The binder covers a largely helical surface on a bacterial CXXX repeat peptide modification system protein. Two helical stretches and the loop between them present a patch of nonpolar side chains interspersed with charged ones. The binder is a nanobody (VHH), and both chains are numbered sequentially, without an antibody numbering scheme. All structures and effects on binding described here come from computation, not experiment.

Target sequence: MKREKVGVVTKEEGEEILKLYERKLALKEILPSLNSGLLSDEQKNELYEKVLLDTGRTNSAFQLWWDKKSSKYNWKFVENGQWTIDFDTNEIFLVTN

Starting nanobody: EVQLVESGGGLVQPGGSLRLSCTASGMTGEIYVMGWYRQAPGNQRELAATILENGDTIYADSVKGRFTISRDKNTVYLQMNSLKPEDTAVYYCHLFAWYWGGNVKEYWGQGTQVTVSS

Structure prediction before any mutation:
């Protein structure tokens, strides 16, 4: 696995994507926690549908951030490569195998 | 330390109204789900109403059209109209919060009594 710095985003941009990332993780943890609650089957189904919709919206916002920033900054791209961010430094890396 | 402070319970006549409030203090995380469960004597605790961070709501069928849940930051409100003796219960504030790192925690209030006299 090779890792090449290809850019950096602003502190504000990095905070944006970090918040979305943490929310993605939190929603994954909330879904199983709802099974331990005092909910009827109908209430479970309704709540699960709402949390799944929110998860989908959060995932879409996360992808939109990547699309917008890659267009704004024109980071180096290779086929089968993947961009990552270092949340401490806001640096963008291209990861290839 | 996280504390849920409930208020607004009491004694009311059938057909009356009450407004419950619950404020989460000491929070360093983000509240995702916040609402009210209730427990009548001899019954299991059940969901009355809950509100998600995006404003979506879920109500028990028995309270739909009579109860309205709303939220302002770390405070949740339950407007209870057209109260019936069947609504007599201890009402518990409940929330899920998430923290940096994706950790999720569940919190319960001490409960506030609502009594609807026949």
């Amino acid at each position: 696995m090779k890792r090449e710095k290809v850019g950096v985003v602003t502190k504000e941009e990095g905070e944006e994507i970090l918040k979305l990332y943490e929310r993605k993780l939190a929603l994954k943890e909330i879904l199983p926690s709802l099974n331990s609650g005092l909910l009827s089957d109908e209430q479970k189904n309704e709540l699960y549908e709402k949390v799944l919709l929110d998860t989908g919206r959060t995932n879409s916002a996360f992808q939109l951030w990547w699309d917008k920033k890659s267009s704004k900054y024109n980071w180096k791209f290779v086929e089968n490569g993947q961009w990552t961010i270092d949340f401490d430094t806001n640096e963008i890396f291209l990861v290839t195998n | 330390e996280v504390q849920l402070v409930e208020s607004g319970g009491g004694l009311v006549q059938p057909g009356g109204s009450l407004r419950l409030s619950c404020t989460a203090s000491g929070m360093t995380g983000e509240i995702y789900v916040m609402g009210w469960y209730r427990q009548a004597p001899g019954n299991q605790r059940e969901l009355a109403a809950t509100i998600l961070e995006n404003g979506d709501t879920i109500y028990a069928d028995s309270v739909k059209g009579r109860f309205t849940i709303s939220r302002d930051k770390n405070t949740v409100y339950l407007q209870m109209n057209s109260l019936k003796p069947e609504d007599t219960a201890v009402y518990y504030c409940h929330l899920f919060a998430w923290y940096w790192g994706g950790n999720v925690k569940e919190y319960w209030g001490q409960g506030t009594q609502v009594t609807v006299s026949s």

In the starting model, Y32 of CDR1 reaches both helical stretches. CDR2 lies mainly against target E46, L47 and K50, CDR3 runs from target L18 to S33, and framework residues Y37 and L47 cover target L38, L39 and Q43. Each design adds mutations to the current lead, which is initially this nanobody. Mutations always name binder residues.

Design 1 carries Y32F/F96Y/G102R. Y32 rests against target R23, L27, I30, V51 and D54 and hydrogen-bonds to the last, while F96 meets target S33 and G102 skims target E22, L25, A26 and E29. The design comes out far behind in the prediction and has no reliable placement on the target. Phenylalanine lacks the hydroxyl that bonds to target D54, although any of the mutations could be responsible.

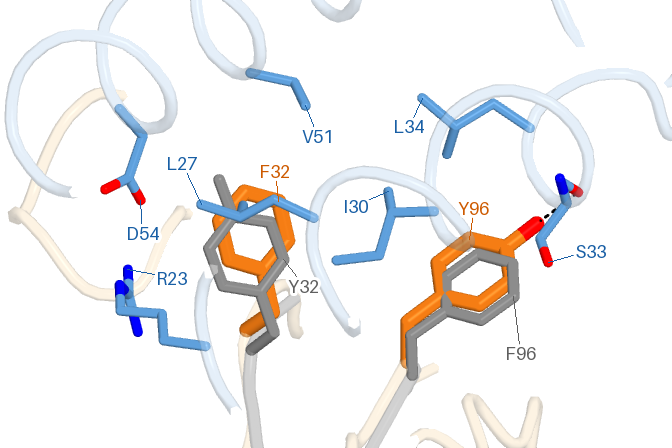
Y32F and F96Y near target R23, I30, S33 and D54, with old side chains in gray, new ones in orange and target residues in blue. Each close-up shows one of several predicted models, with close polar atoms joined by dashes; a bond that most other predictions lack is treated as absent in the text.

Design 2 combines Y32F/T57S/I58L. Alongside the change to the hydrogen-bonding tyrosine, it alters T57, which grazes target E46 and K50, and I58, which lies on target E46, L47 and K50. It scores below the current lead. Its binding geometry is uncertain, so the missing hydroxyl and the altered branching at position 58 are only candidate causes.

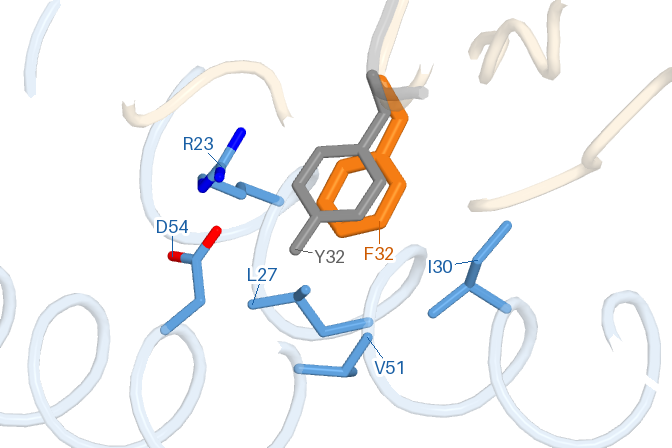
Y32F among target R23, L27, I30, V51 and D54.

Design 3, Y32Q/G101L/G102D, replaces the same tyrosine and two CDR3 glycines, of which G101 hydrogen-bonds through its backbone to target E22. It is predicted to bind much more weakly, and no dependable complex emerges. Glutamine gives up the aromatic surface, and the larger loop residues may restrict a backbone that relies on glycine's flexibility.

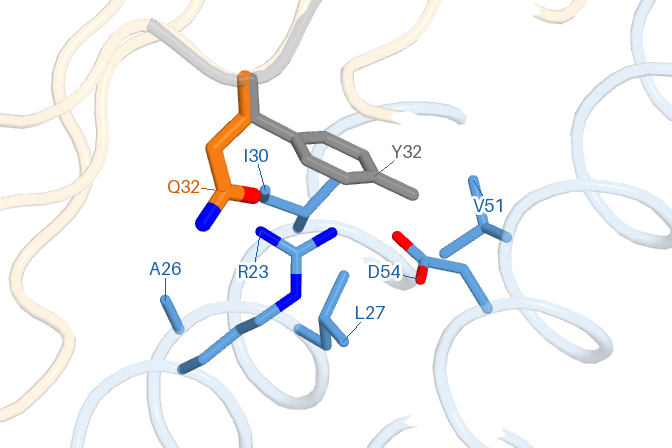
Y32Q, overlaid on the earlier design's pose, with target R23, L27, I30 and D54.

In design 4, D56T/F96L/G102A changes the residues lying against target K50, against target S33 and beside target A26, respectively. It underperforms heavily in silico, with no trustworthy contacts to inspect. Even a methyl group may be awkward at position 102, but its effect cannot be separated from the loss of a charge and a ring elsewhere.

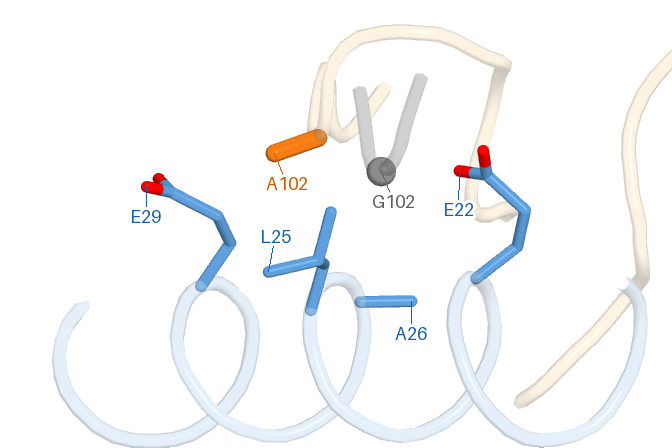
G102A, superposed on the earlier design's pose, beside target E22, L25, A26 and E29.

Design 5 introduces N54E/W98K/G102Y. N54 just reaches target R57, W98 covers target E22, R23 and A26, and G102 skirts the same helix. A far weaker binder is expected, and its orientation is unresolved. Lysine would put a positive charge near target R23 in place of a broad ring, and tyrosine may crowd the glycine's site.

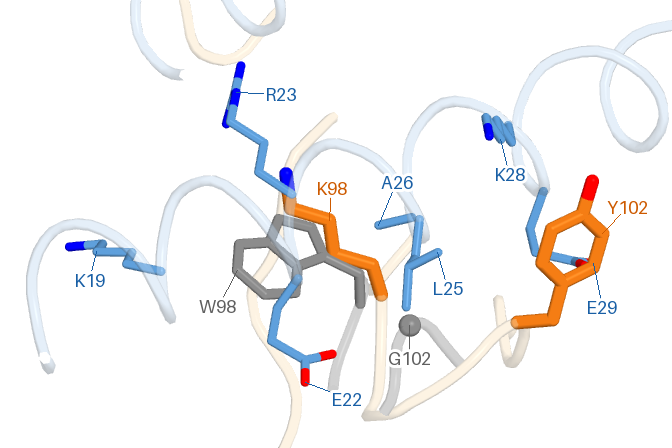
W98K and G102Y, laid onto the earlier design's pose, with target E22, R23, A26 and E29.

Design 6 makes V33A/W100R/N103S. Of the original residues only W100 has steady contacts, with target L18, K19 and E22. The prediction is essentially level, and the current lead is retained. R100 forms salt bridges with target E15 and E22, S103 brushes target E29, and G102 gains a backbone hydrogen bond to target A26, while Y32 loses its packing against target D54. Charge pairing may compensate for the tryptophan's surface at this acidic edge.

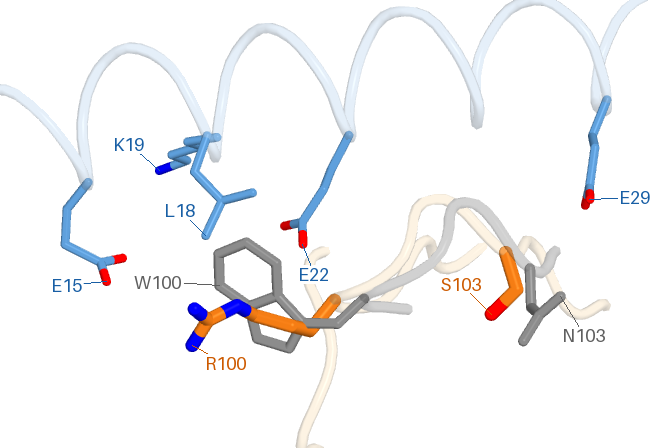
W100R and N103S with target E15, L18, K19, E22 and E29.

Design 7, E53Y/F96I/G102I, alters the salt-bridge partner of target R23, the ring on target S33 and the glycine beside target A26. It scores far below the current lead and cannot be positioned with confidence. Removing the charge pair and putting a branched side chain at position 102 are both plausible costs.

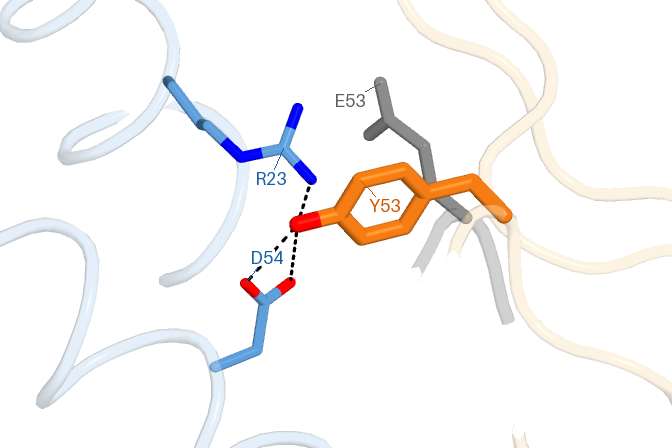
E53Y beside target R23 and D54.

Design 8 carries V33L/E53D/W100R. V33 has no persistent partner, E53 pairs with target R23, and W100 lies on target L18, K19 and E22. The design comes out ahead in the prediction and becomes the current lead, with all three mutations carried forward. L33 now reaches target L47, D53 keeps the salt bridge despite nearing the like-charged target D54, and R100 only grazes target L18 and E22. In the framework, Q44 gains contact with target L38 and L47 a backbone hydrogen bond to target Q43. Because W100R also appears in the neutral design 6, the added nonpolar contact at position 33 is an attractive explanation, though it is not isolated.

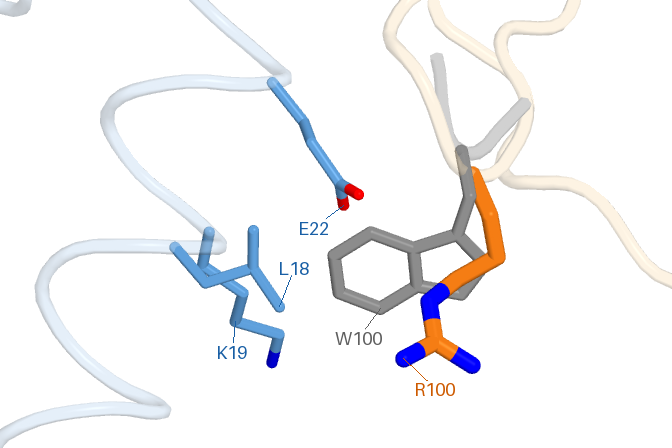
W100R next to target L18, K19 and E22.

Design 9 applies D53Y/I58S/F96I to the residues that pair with target R23, cover target E46, L47 and K50, and meet target S33. Weaker binding is predicted. Y53 hydrogen-bonds to target R23 and D54, and S58 to target E46, but I96 makes only glancing contact. T50 gains packing against target L47, while Y32 loses it against target R23 and D54. The new hydrogen bonds apparently do not repay the lost salt bridge and nonpolar surface.

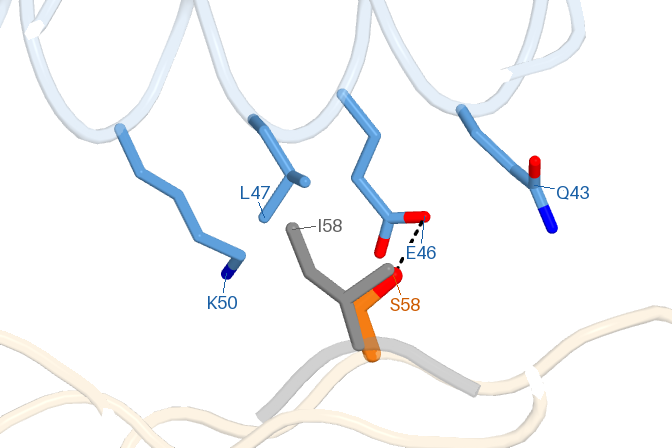
I58S with target Q43, E46, L47 and K50.

In design 10, Y32S/L52V/Y59H changes the tyrosine between the helices, a leucine near target L47 and K50, and a tyrosine with no steady contact. It falls far behind in the prediction, without a credible bound arrangement. Shortening both Y32 and L52 probably leaves the target's nonpolar patch poorly covered.

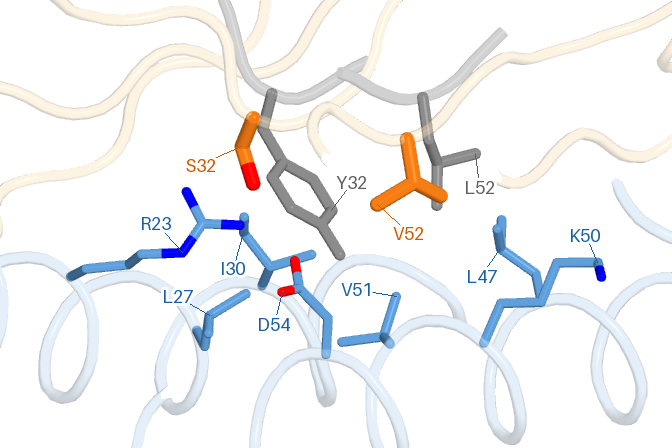
Y32S and L52V with target L27, I30, L47, K50 and D54.

Design 11 combines E30D/Y32V/T57V. E30 lightly touches target K19, Y32 spans the helices, and T57 skims target E46 and K50. The design is expected to be a much weaker binder. D30 gains a salt bridge to target K19 and V57 stays marginal, but V32 retains only target I30, and framework Q44 and R45 lose their packing on target L38. Valine seems too short to replace the ring, and a peripheral charge pair does not offset the losses.

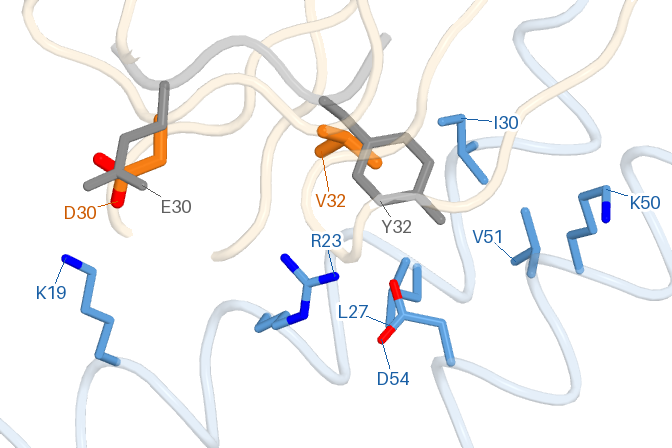
Y32V and E30D with target K19, R23, I30 and D54.

Design 12 is Y32N/D56Q/G102Q. Besides the central tyrosine and the glycine near target A26, it replaces D56, which forms a salt bridge with target K50 in the current lead. It underperforms by a wide margin in silico. N32 has no lasting contact, Q56 touches target K50 without the charge pair, and Q102 grazes target E29. The nanobody shifts and loses framework contacts with target G37, L38 and Q43, which suggests that the replaced residues help hold the whole interface in register.

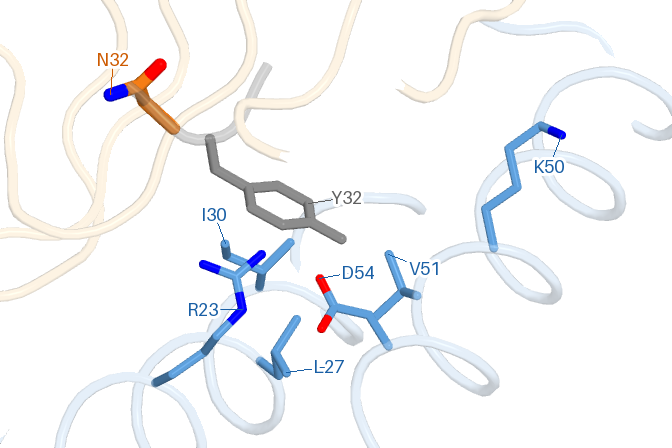
Y32N among target R23, L27, I30, V51 and D54.

Design 13 introduces D56N/R100Y/G102R. D56 pairs with target K50, whereas R100 and G102 make light contacts around target E22. This design scores below the current lead. Y100 settles against target E22, but N56 meets target K50 without a salt bridge, R102 finds no steady partner, and framework hydrogen bonds to target G37 and Q43 disappear. The lost charge or the lost glycine may outweigh the added packing.

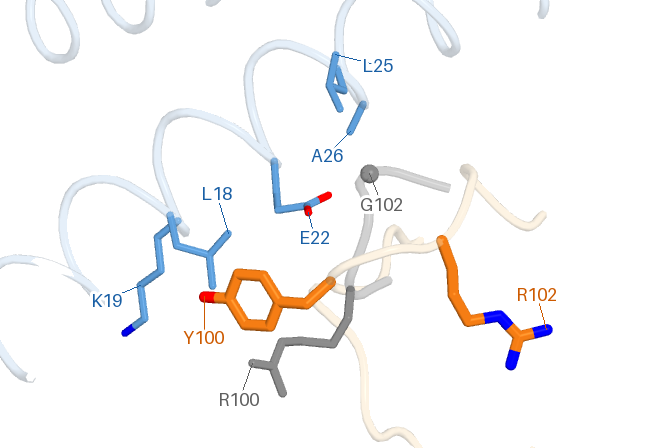
R100Y and G102R near target L18, E22, L25 and A26.

Design 14 makes N54S/W98F/N103R. W98 lies on target E22, R23 and A26, while N54 and N103 just reach target R57 and E29, respectively. It is predicted to bind more tightly, and all three mutations pass into the current lead. F98 contacts target R23, A26, L27 and I30, and F96 now also rests on target I30. S54 remains marginal and R103 has no stable contact. The smaller ring probably fits the nonpolar part of the helix better, although the other mutations may contribute.

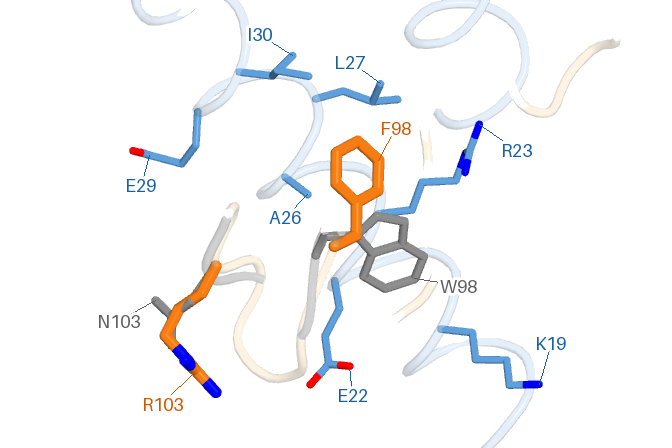
W98F and N103R with target R23, A26, L27, E29 and I30.

Design 15, I58L/F98S/G102D, changes that phenylalanine, the isoleucine on target E46, L47 and K50, and the glycine beside target A26. The prediction puts it far behind. S98 has no steady contact, L58 no longer covers target K50, and D102 brushes target L25 and E29. L52, G101 and V104 also lose interactions with target L47, E22 and I30, respectively. Removing the ring while adding an acid near target glutamates likely loosens CDR3.

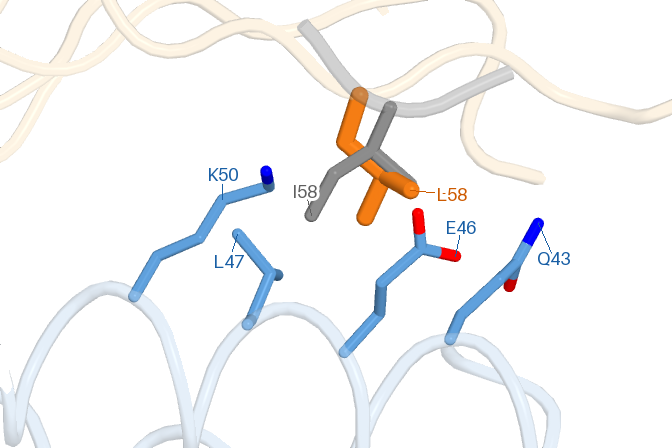
I58L beside target Q43, E46, L47 and K50.

Design 16 carries Y32Q/L33F/I58H. Y32 bridges the helices, and L33 and I58 both lie against target L47. Much weaker binding is predicted, and the model settles on no reliable complex. More polar residues at positions 32 and 58 may suit the nonpolar patch poorly, and phenylalanine may be too large at position 33.

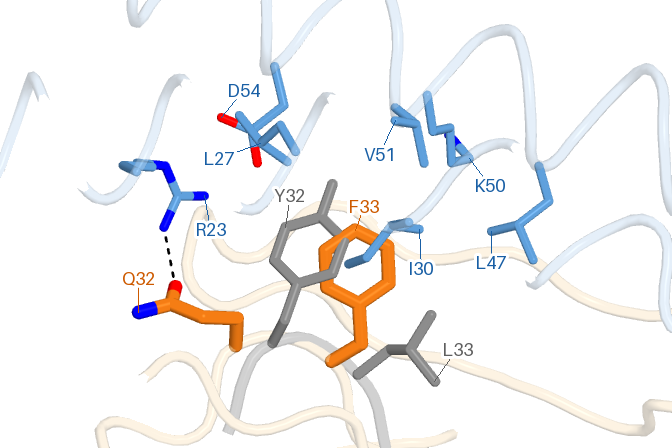
Y32Q and L33F with target L27, I30, L47, V51 and D54.

In design 17, D56Y/F98W/G102E replaces the aspartate on target K50, the ring that reaches target L27 and I30, and the glycine skimming the same helix. It underperforms the current lead in silico. Y56 lies on target E46 and K50, hydrogen-bonding to the former, W98 returns to target E22, R23 and A26, and E102 has no steady partner. L52 takes over from I58 against target K50, and R103 and V104 gain interactions with target E29. The result is consistent with a preference for phenylalanine at position 98, but the mixed contact changes do not establish the cause.

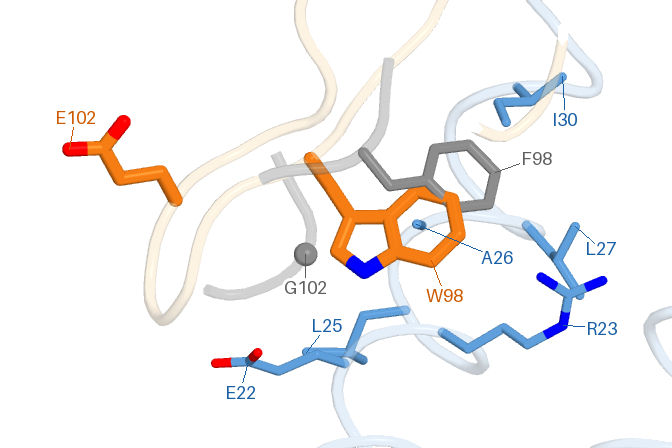
F98W and G102E with target E22, R23, A26, L27 and I30.

Design 18 combines T57A/I58F/F98Y. T57 grazes and I58 covers the region of target E46 and K50, while F98 sits on target R23, A26, L27 and I30. It scores far below the current lead. A57 has no steady contact, and F58 keeps the isoleucine's partners. Y98 hydrogen-bonds to target R23 but leaves target L27 and I30, and L52, D56 and F96 lose packing on target L47, K50 and I30, respectively. The hydroxyl may draw the ring away from the nonpolar patch, while the bulkier F58 may displace its neighbors.

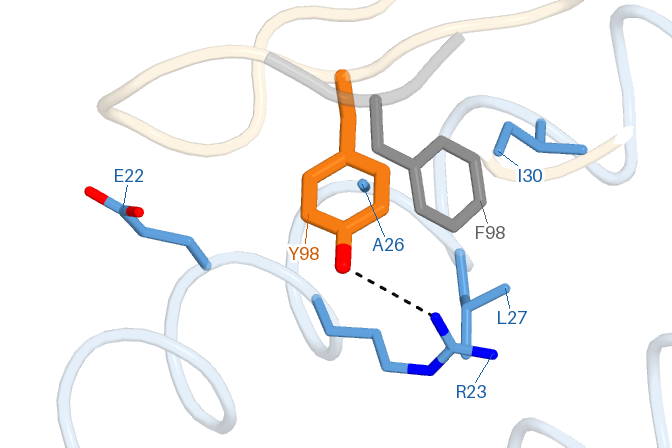
F98Y near target E22, R23, A26, L27 and I30.

The best design overall is design 14, which carries V33L/E53D/N54S/W98F/W100R/N103R. It is predicted to bind far more tightly than the starting nanobody, and its interface is modelled with confidence.

Final nanobody: EVQLVESGGGLVQPGGSLRLSCTASGMTGEIYLMGWYRQAPGNQRELAATILDSGDTIYADSVKGRFTISRDKNTVYLQMNSLKPEDTAVYYCHLFAFYRGGRVKEYWGQGTQVTVSS

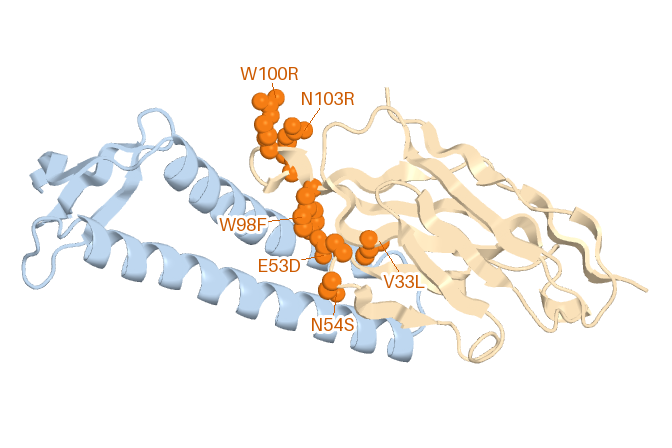
The final complex, with the target in pale blue, the binder in pale orange and side chains that differ from the start as orange spheres.

Against this target, the predictions favor a binder that covers the nonpolar surface of both helices with closely fitting side chains. Tyrosine at position 32 spans target L27, I30 and V51 and hydrogen-bonds to target D54. Phenylalanines at 96 and 98 join V104 around target I30, and the aliphatic L33, L52 and I58 gather on target L47. Framework Y37, L47 and W108 extend the coverage over the target's L38 and L39 loop. Around this core, the favored pattern has acidic residues at 53 and 56 facing target R23 and K50, and glycines at 101 and 102 where CDR3 passes the helix. Position 100 appears to accept either tryptophan or arginine.

The predictions disfavor every design that replaces Y32, I58, F96, D56 or G102, removes the acid at 53, or puts lysine, serine or tyrosine at 98. Because the mutations come in groups, each positional preference remains an inference. Taken together, they argue against giving up central nonpolar packing for extra hydrogen bonds or peripheral salt bridges.